Designing a nanobody against a MarR family transcriptional regulator

The target is a MarR family transcriptional regulator: MDHDGDRSGTDGDADGDPFEADDDRVALGLALLARLEHDSLSLADAVDRIETVTSDPTITRTILDEAELRGIIDRDDGIVRPKSRQYVRFGQDIVTKEGEFSCRRCGSGLSTGYFIDLEAGELGPFGSSCIRKVTGRDG

The starting nanobody, numbered sequentially along its chain: DVQLVESGGGVVQPGGSLRLSCVASGYTGSFRIMGWYRQAPGKEREKVAHIYLGGYAFYADSAKGRFTISRDESKNTVYLQMNSLRPEDTAAYYCRAAPRTGSDTYWGQGTLVTVSS

Predicted complex (target, then binder):
């Protein structure tokens, strides 16, 4: 097992680090939705993508509501339409790492993880097929 | 070494405004999060506002509608525009920043805001 780079015991989390985990999840979800390549998604497919960010249904609802309020998406009759055309660029915005991972979308074991380097943080790991599905890039 | 230096604090009457600035030095690139916290004497430190790279801002209830956080990536600077100040806003205000990678977080030394009638 890998023990290199162990950071246990650091003081980086002292004093109850107030960068809230929920705010991190919301910001990451908003950043993801702002970079999707889909023309439109069913609500179920939009939730599928957001669930790679968070498993909490309250945070999922917050992400959708905030994305709509901020103009990142439109929602109409169960259809979600991303409004930004600043798609994930696979040559520049995807980082690969070697290790032992489970895909955040499907749970499959991976030796190579693909991560999306979003403005609000890194999202992943994914397998190569799942990262294309999440971003809306047809493979 | 990373350093965060706050400025813009001072003494102001209730209803007044102040603009706080925090300039980061010693860091190459952009922070994932920059934000403002405050601590009044005898009280616990509390979040005022923070803002992610990409412009996603979050506010404490006490700040909503009165304070605006923003950042200028070209200057590695975060601002807090504070309007409609009240005596209960009197505190030391601290800048906080977290890098894009790793778990480190950095704090400034603080700037004092006094709202007195």
């Amino acid at each position: 097992m890998d023990h290199d780079g162990d950071r246990s015991g650091t003081d980086g989390d002292a004093d109850g680090d107030p960068f809230e985990a929920d705010d991190d999840r919301v910001a990451l979800g908003l950043a993801l939705l702002a970079r999707l390549e889909h023309d439109s998604l069913s609500l179920a497919d939009a939730v599928d993508r957001i669930e790679t960010v968070t498993s909490d249904p309250t945070i999922t609802r917050t992400i959708l509501d905030e994305a709509e309020l901020r103009g990142i998406i439109d929602r109409d009759d169960g259809i979600v339409r991303p409004k930004s055309r600043q798609y994930v660029r696979f040559g520049q915005d995807i980082v690969t790492k070697e290790g032992e991972f489970s895909c955040r979308r499907c749970g499959s074991g991976l030796s190579t993880g693909y991560f999306i380097d979003l403005e609000a943080g890194e999202l992943g790991p994914f397998g190569s097929s799942c990262i294309r599905k999440v971003t809306g890039r047809d493979g | 070494d990373v350093q965060l230096v706050e400025s813009g604090g001072g003494v102001v009457q209730p209803g007044g405004s102040l603009r706080l600035s925090c300039v980061a030095s010693g860091y190459t690139g952009s922070f994932r999060i920059m934000g403002w916290y405050r601590q009044a004497p005898g009280k616990e430190r509390e979040k005022v506002a923070h803002i992610y790279l990409g412009g996603y801002a979050f506010y404490a209830d006490s700040a909503k509608g009165r304070f605006t956080i923003s950042r200028d990536e070209s200057k590695n600077t975060v601002y807090l525009q504070m309007n409609s100040l009240r005596p209960e806003d009197t505190a030391a205000y601290y800048c906080r920043a977290a890098p894009r990678t790793g778990s480190d977080t950095y704090w400034g030394q603080g700037t004092l805001v006094t709202v007195s009638s």

All structures here are computed, so every effect on binding is a prediction rather than a measurement.

Problem: With the starting nanobody as the baseline, what does I33Y+A98W do? Both I33 in CDR1 and A98 in CDR3 rest against target F19.

Solution: Predicted affinity falls, and the baseline stays. Y33 finds no lasting contact, W98 lies against target D17 instead, and the binder shifts, breaking the salt bridge from its R32 to target D24. The space around F19 may be too tight for two added rings.

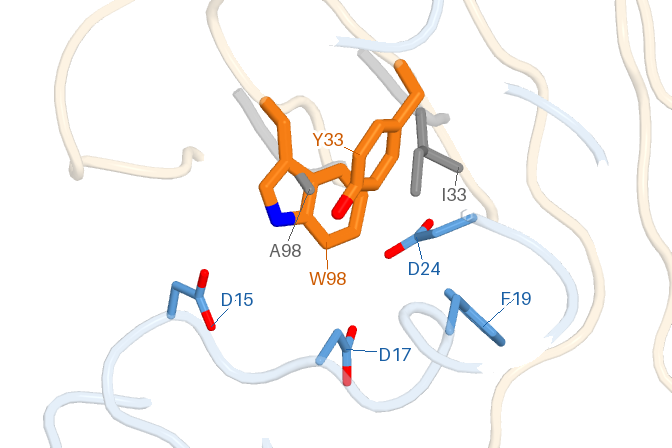
I33Y+A98W near target D17, F19 and D24, with old side chains gray, new ones orange and target residues blue. Only one of the repeated predictions is pictured each time, with dashes for its possible hydrogen bonds; the discussion ignores those that don't recur across predictions.

Problem: L53 in CDR2 touches target E119, and R96 in CDR3 lies against target P18 and F19. How does L53Y+R96F fare?

Solution: This design is expected to be a much weaker binder, with no reliable placement on the target. Losing a positive charge near an acidic surface may hurt, though either substitution could be responsible.

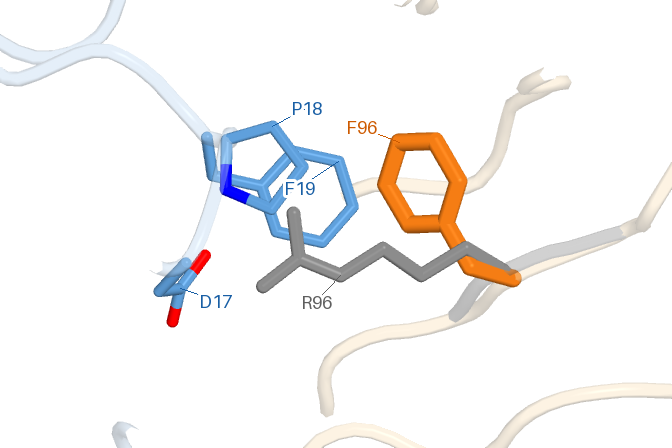
R96F overlaid on the baseline pose, beside target D17, P18 and F19.

Problem: What happens with L53G+G54N in CDR2, where L53 contacts target E119 and G54 only grazes it?

Solution: The pair is expected to enhance affinity and becomes the baseline. G53 largely lets go of E119, while N54 hydrogen-bonds to the backbone of target A27 and touches A31. The binder shifts, bringing its Y56 onto target V26 and A27, although its K47 loses a salt bridge to target D23. Glycine's flexibility may help the asparagine reach the helix.

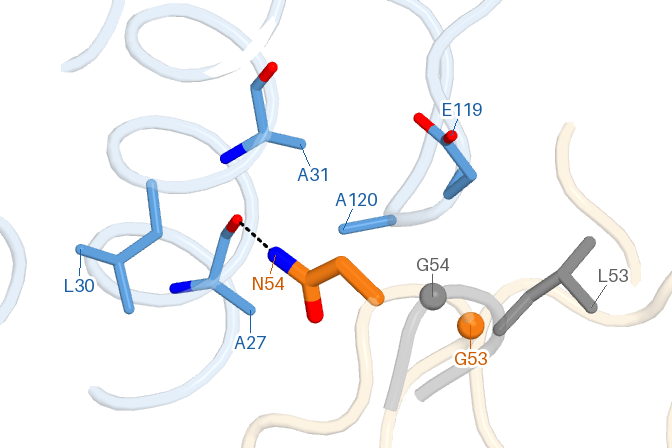
L53G+G54N with target A27, A31 and E119.

Problem: G35 in CDR1 just brushes target F19. Y52 in CDR2 hydrogen-bonds to target D23 and D24 and lies against A27 and A120. What follows from G35K+Y52V?

Solution: Predicted affinity falls sharply, and the binding geometry is uncertain. Valine has neither tyrosine's reach nor its hydroxyl, and lysine may not fit where glycine sat.

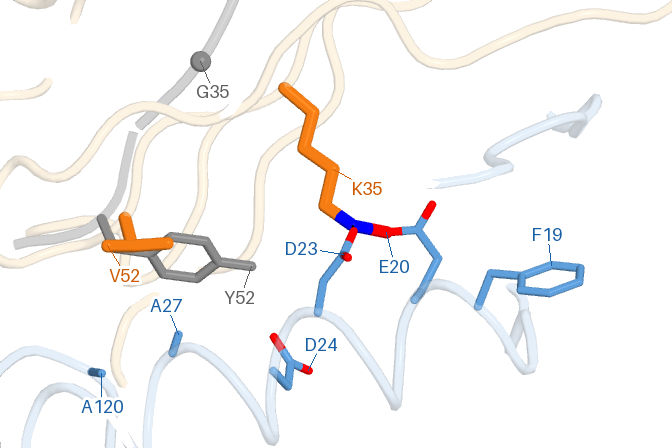
G35K+Y52V with target F19, D23, D24 and A27.

Problem: I33 leans on target F19, and G53 hardly meets target E119. What is the effect of I33A+G53L?

Solution: The design is predicted to bind far more weakly, without a dependable pose. Alanine probably covers F19 less well, and the restored leucine may disturb the loop now that N54 is beside it.

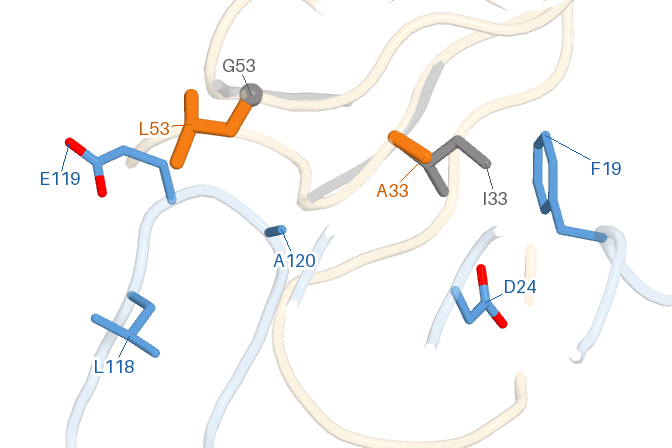
I33A+G53L overlaid on the baseline pose, near target F19 and E119.

Problem: Y52 hydrogen-bonds to target D23 and D24, while F58, also in CDR2, only skims D23. How does Y52I+F58Y compare?

Solution: A much weaker binder is expected, and no convincing complex emerges. Like valine, isoleucine cannot supply the side-chain hydrogen bonds of Y52. The effect of F58Y alone is unknown.

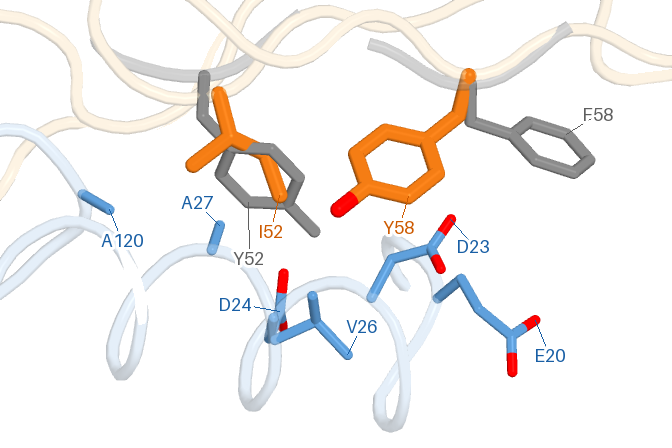
Y52I+F58Y overlaid on the baseline pose, with target D23, D24 and A27.

Problem: Y56 in CDR2 spreads over target D23, V26, A27, L30, E66 and R70, whereas S103 in CDR3 has no stable contact. What does Y56K+S103I do?

Solution: It is expected to reduce affinity greatly, leaving the pose unresolved. Lysine's charge probably suits the nonpolar V26, A27 and L30 poorly, and target R70 could repel it.

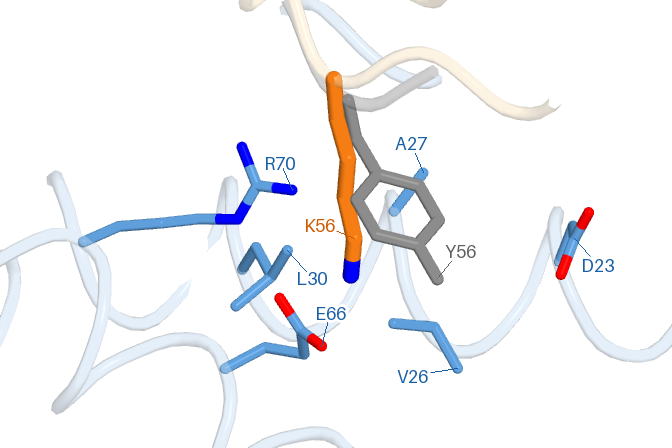
Y56K overlaid on the baseline pose, among target V26, A27, L30 and R70.

Problem: R32 in CDR1 forms a salt bridge with target D24 and touches A120 and G121, and Y56 covers the patch around target L30. What about R32K+Y56K?

Solution: Predicted affinity falls steeply, with no trustworthy pose. K32 keeps the charge but lacks arginine's broad hydrogen-bonding group. Since both designs with K56 fare badly, that lysine may be explanation enough.

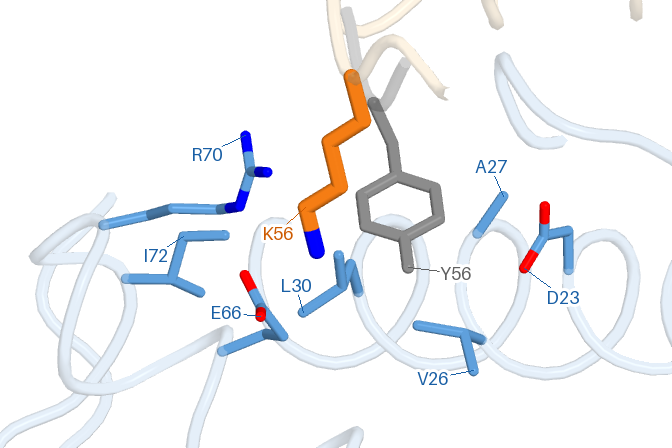
Y56K overlaid on the baseline pose, facing target V26, L30, R70 and I72.

Problem: Starting from the same contacts, R32 with target D24 and Y56 with the L30 patch, what does R32H+Y56L give?

Solution: This design is predicted to bind much more weakly and has no well-defined placement. Histidine is shorter and mostly neutral, so it is unlikely to keep the salt bridge. Leucine is chemically reasonable for the patch, but its share cannot be separated here.

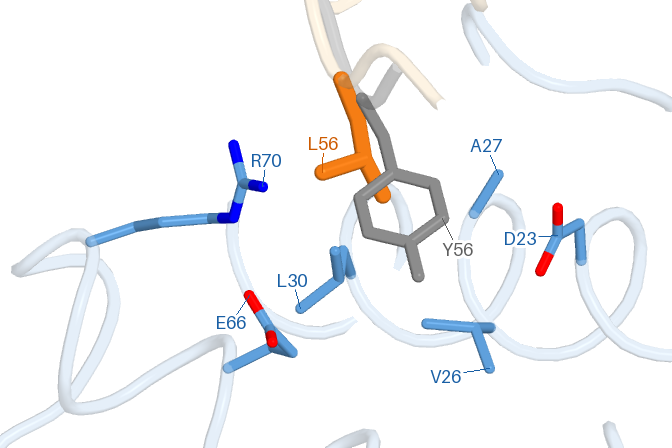
Y56L overlaid on the baseline pose, near target V26, A27 and L30.

Problem: R32 pairs with target D24. R100 in CDR3 pairs with target D117, hydrogen-bonds to the backbone of L118 and E122, and touches E119. What comes of R32F+R100L?

Solution: A large fall in affinity is predicted, and the model cannot settle on a pose. Neither nonpolar replacement can form a salt bridge, which likely leaves both aspartates unpartnered.

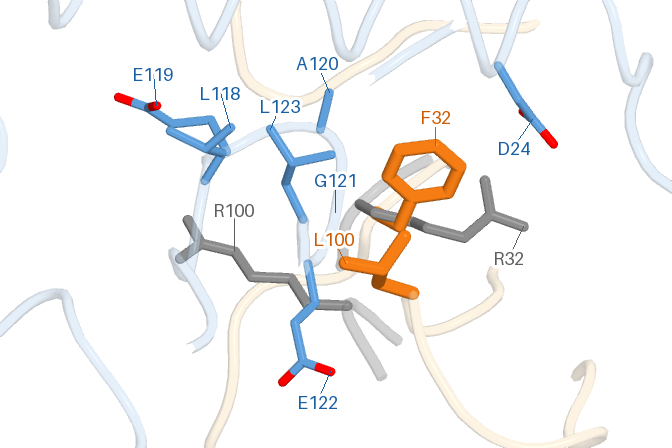
R32F+R100L overlaid on the baseline pose, with target D24, L118, E119 and E122.

Problem: Y52 hydrogen-bonds to target D23 and D24, and N54 to the backbone of target A27. How does Y52M+N54K change things?

Solution: The result is expected to be a far weaker binder, of uncertain orientation. Methionine lacks the ring and hydroxyl, and lysine is a poor mimic of a short amide, so both sets of hydrogen bonds are probably at risk.

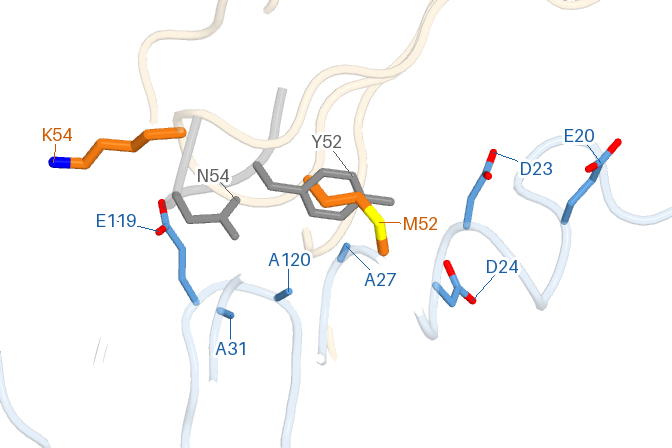
Y52M+N54K with target D23, D24, A27 and A31.

Problem: Y56 stretches from target D23 across the L30 patch to E66 and R70, and S103 holds no lasting contact. What does Y56L+S103P do?

Solution: Predicted affinity rises, making this the baseline. L56 keeps only the nonpolar V26, A27 and L30, and P103 makes no stable contact. The binder's framework Y37 and K47 now reach target F19, and its F58 settles against target D23. A compact leucine may let the binder seat better, though proline could also act through loop shape. This points to R32H as the likelier problem in R32H+Y56L.

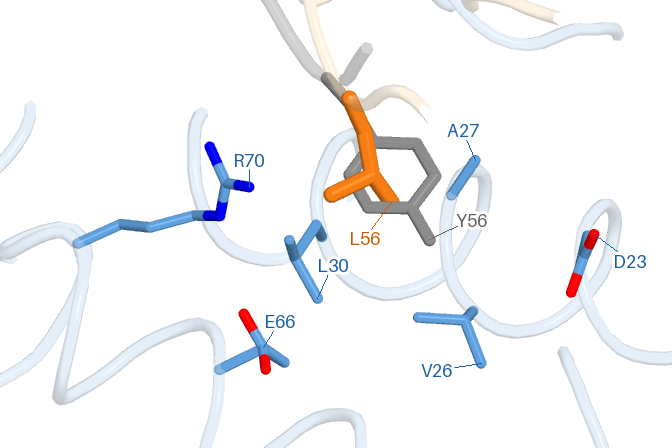
Y56L with target V26, A27, L30, E66 and R70.

Problem: R96 lies against target F19, while R100 makes a salt bridge to target D117 and backbone hydrogen bonds along that stretch. What is the effect of R96L+R100Y?

Solution: The pair is expected to reduce affinity severely, and no credible pose is found. CDR3 gives up two positive charges facing an acidic target, and tyrosine cannot replace the salt bridge.

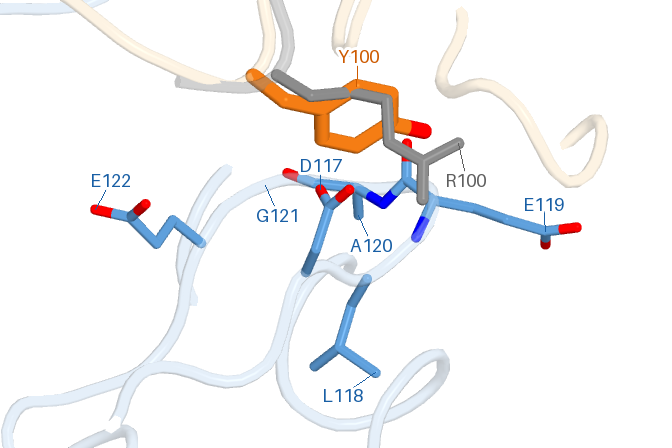
R100Y overlaid on the baseline pose, beside target D117, L118 and E122.

Problem: G53 scarcely reaches target E119, and N54 hydrogen-bonds to the backbone of target A27. How does G53K+N54Y fare?

Solution: It is predicted to bind far more weakly. K53 still only grazes E119, while Y54 moves to target A34, R70 and I72. The binder shifts, parting its R32 from target G121 and its Y52 from target A120. The new contacts seem to draw CDR2 away from a better position.

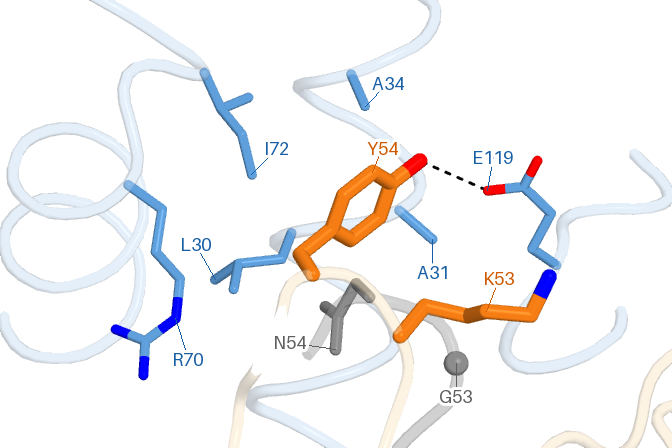
G53K+N54Y, with the baseline overlaid on the new pose, near target A34, R70, I72 and E119.

Problem: G53 makes only faint contact with target E119, and L56 sits on target V26, A27 and L30. What happens with G53L+L56F?

Solution: Predicted affinity falls a long way. L53 regains E119, but F56 slides to target L30, A31 and I72, and in the shifted pose binder Y52 no longer rests on target D23. The ring may pull the loop out of register, and losing glycine may add to this.

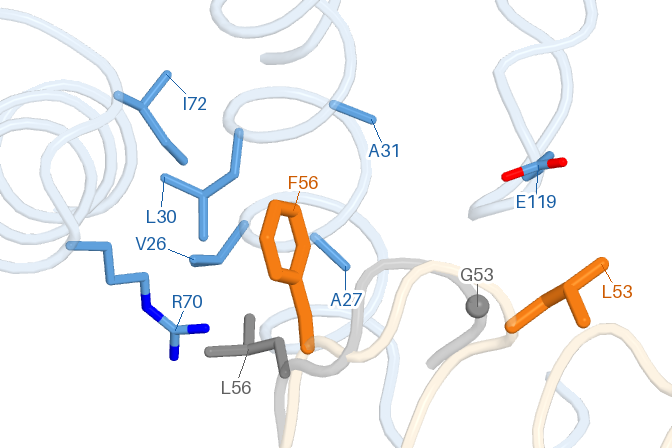
G53L+L56F with target V26, L30, A31, I72 and E119.

Problem: In CDR3, T101 touches target E122 and P103 has no persistent partner. What does T101S+P103S do?

Solution: This design is expected to be a stronger binder and becomes the baseline. S101 still touches E122, S103 remains free, and binder K47 loses its hydrogen bond to the backbone of target F19. These contacts do not explain the gain, though they show that L56 works in the model without P103.

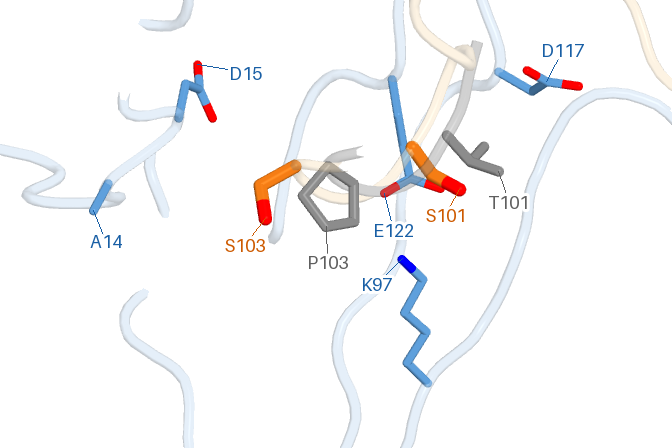
T101S+P103S near target D15, D117 and E122.

Problem: R32 forms its salt bridge with target D24, and L56 covers target V26, A27 and L30. What follows from R32V+L56F?

Solution: Much weaker binding is predicted. V32 keeps only target A120, and F56 again moves toward target A31 and I72. The binder shifts, losing the hydrogen bond from its N54 to target A27 and the salt bridge from its R100 to target D117. The repeated slide suggests that phenylalanine at 56 displaces the loop.

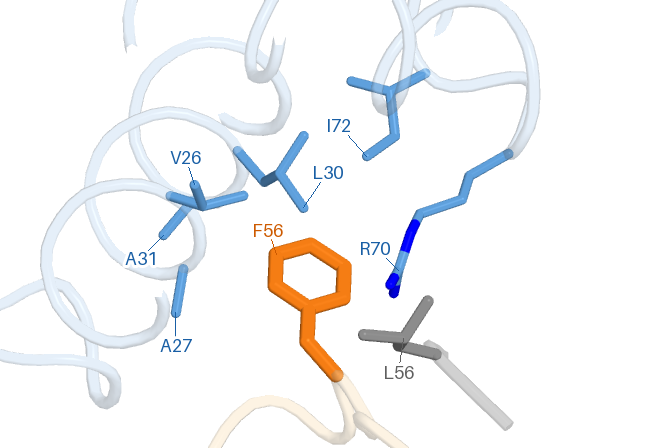
L56F with target V26, L30, A31 and I72.

The best design carries L53G+G54N+Y56L+T101S relative to the start. It has a confidently modelled interface and is predicted to bind far more tightly.

Its sequence is: DVQLVESGGGVVQPGGSLRLSCVASGYTGSFRIMGWYRQAPGKEREKVAHIYGNGLAFYADSAKGRFTISRDESKNTVYLQMNSLRPEDTAAYYCRAAPRSGSDTYWGQGTLVTVSS

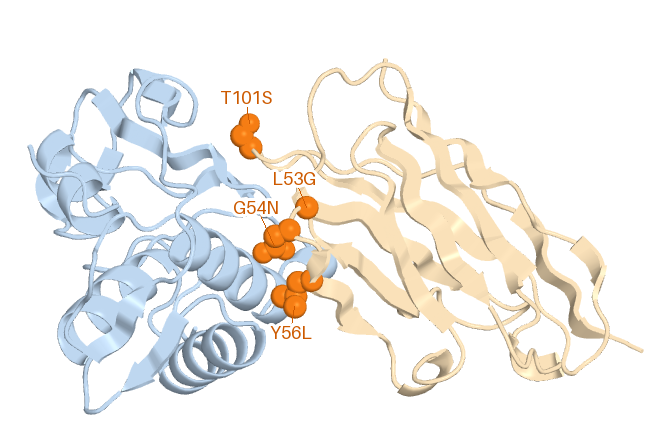
The final complex, with the target pale blue, the binder pale orange and the side chains that differ from the start as orange spheres.

Against this target, the predictions favor arginines facing acidic residues: binder R32 with target D24, R100 with D117, and R96 with D17, joined by framework K47 with D23. At the center they favor binder Y52 and H50, which hydrogen-bond to target D24 and D23, with I33 covering target F19 and F58 against D23 and V26. Along the target helix they favor glycine at binder position 53, asparagine at 54 for the backbone of A27, and leucine at 56 for V26, A27 and L30. Serine at 101 suits the contact with target E122.

The predictions disfavor replacing those arginines or Y52, adding rings at 33 and 98 together, putting lysine at 56, and placing rings at 54 or 56 that draw CDR2 toward target I72. Because every design changes two residues at once, each single-position preference remains an inference.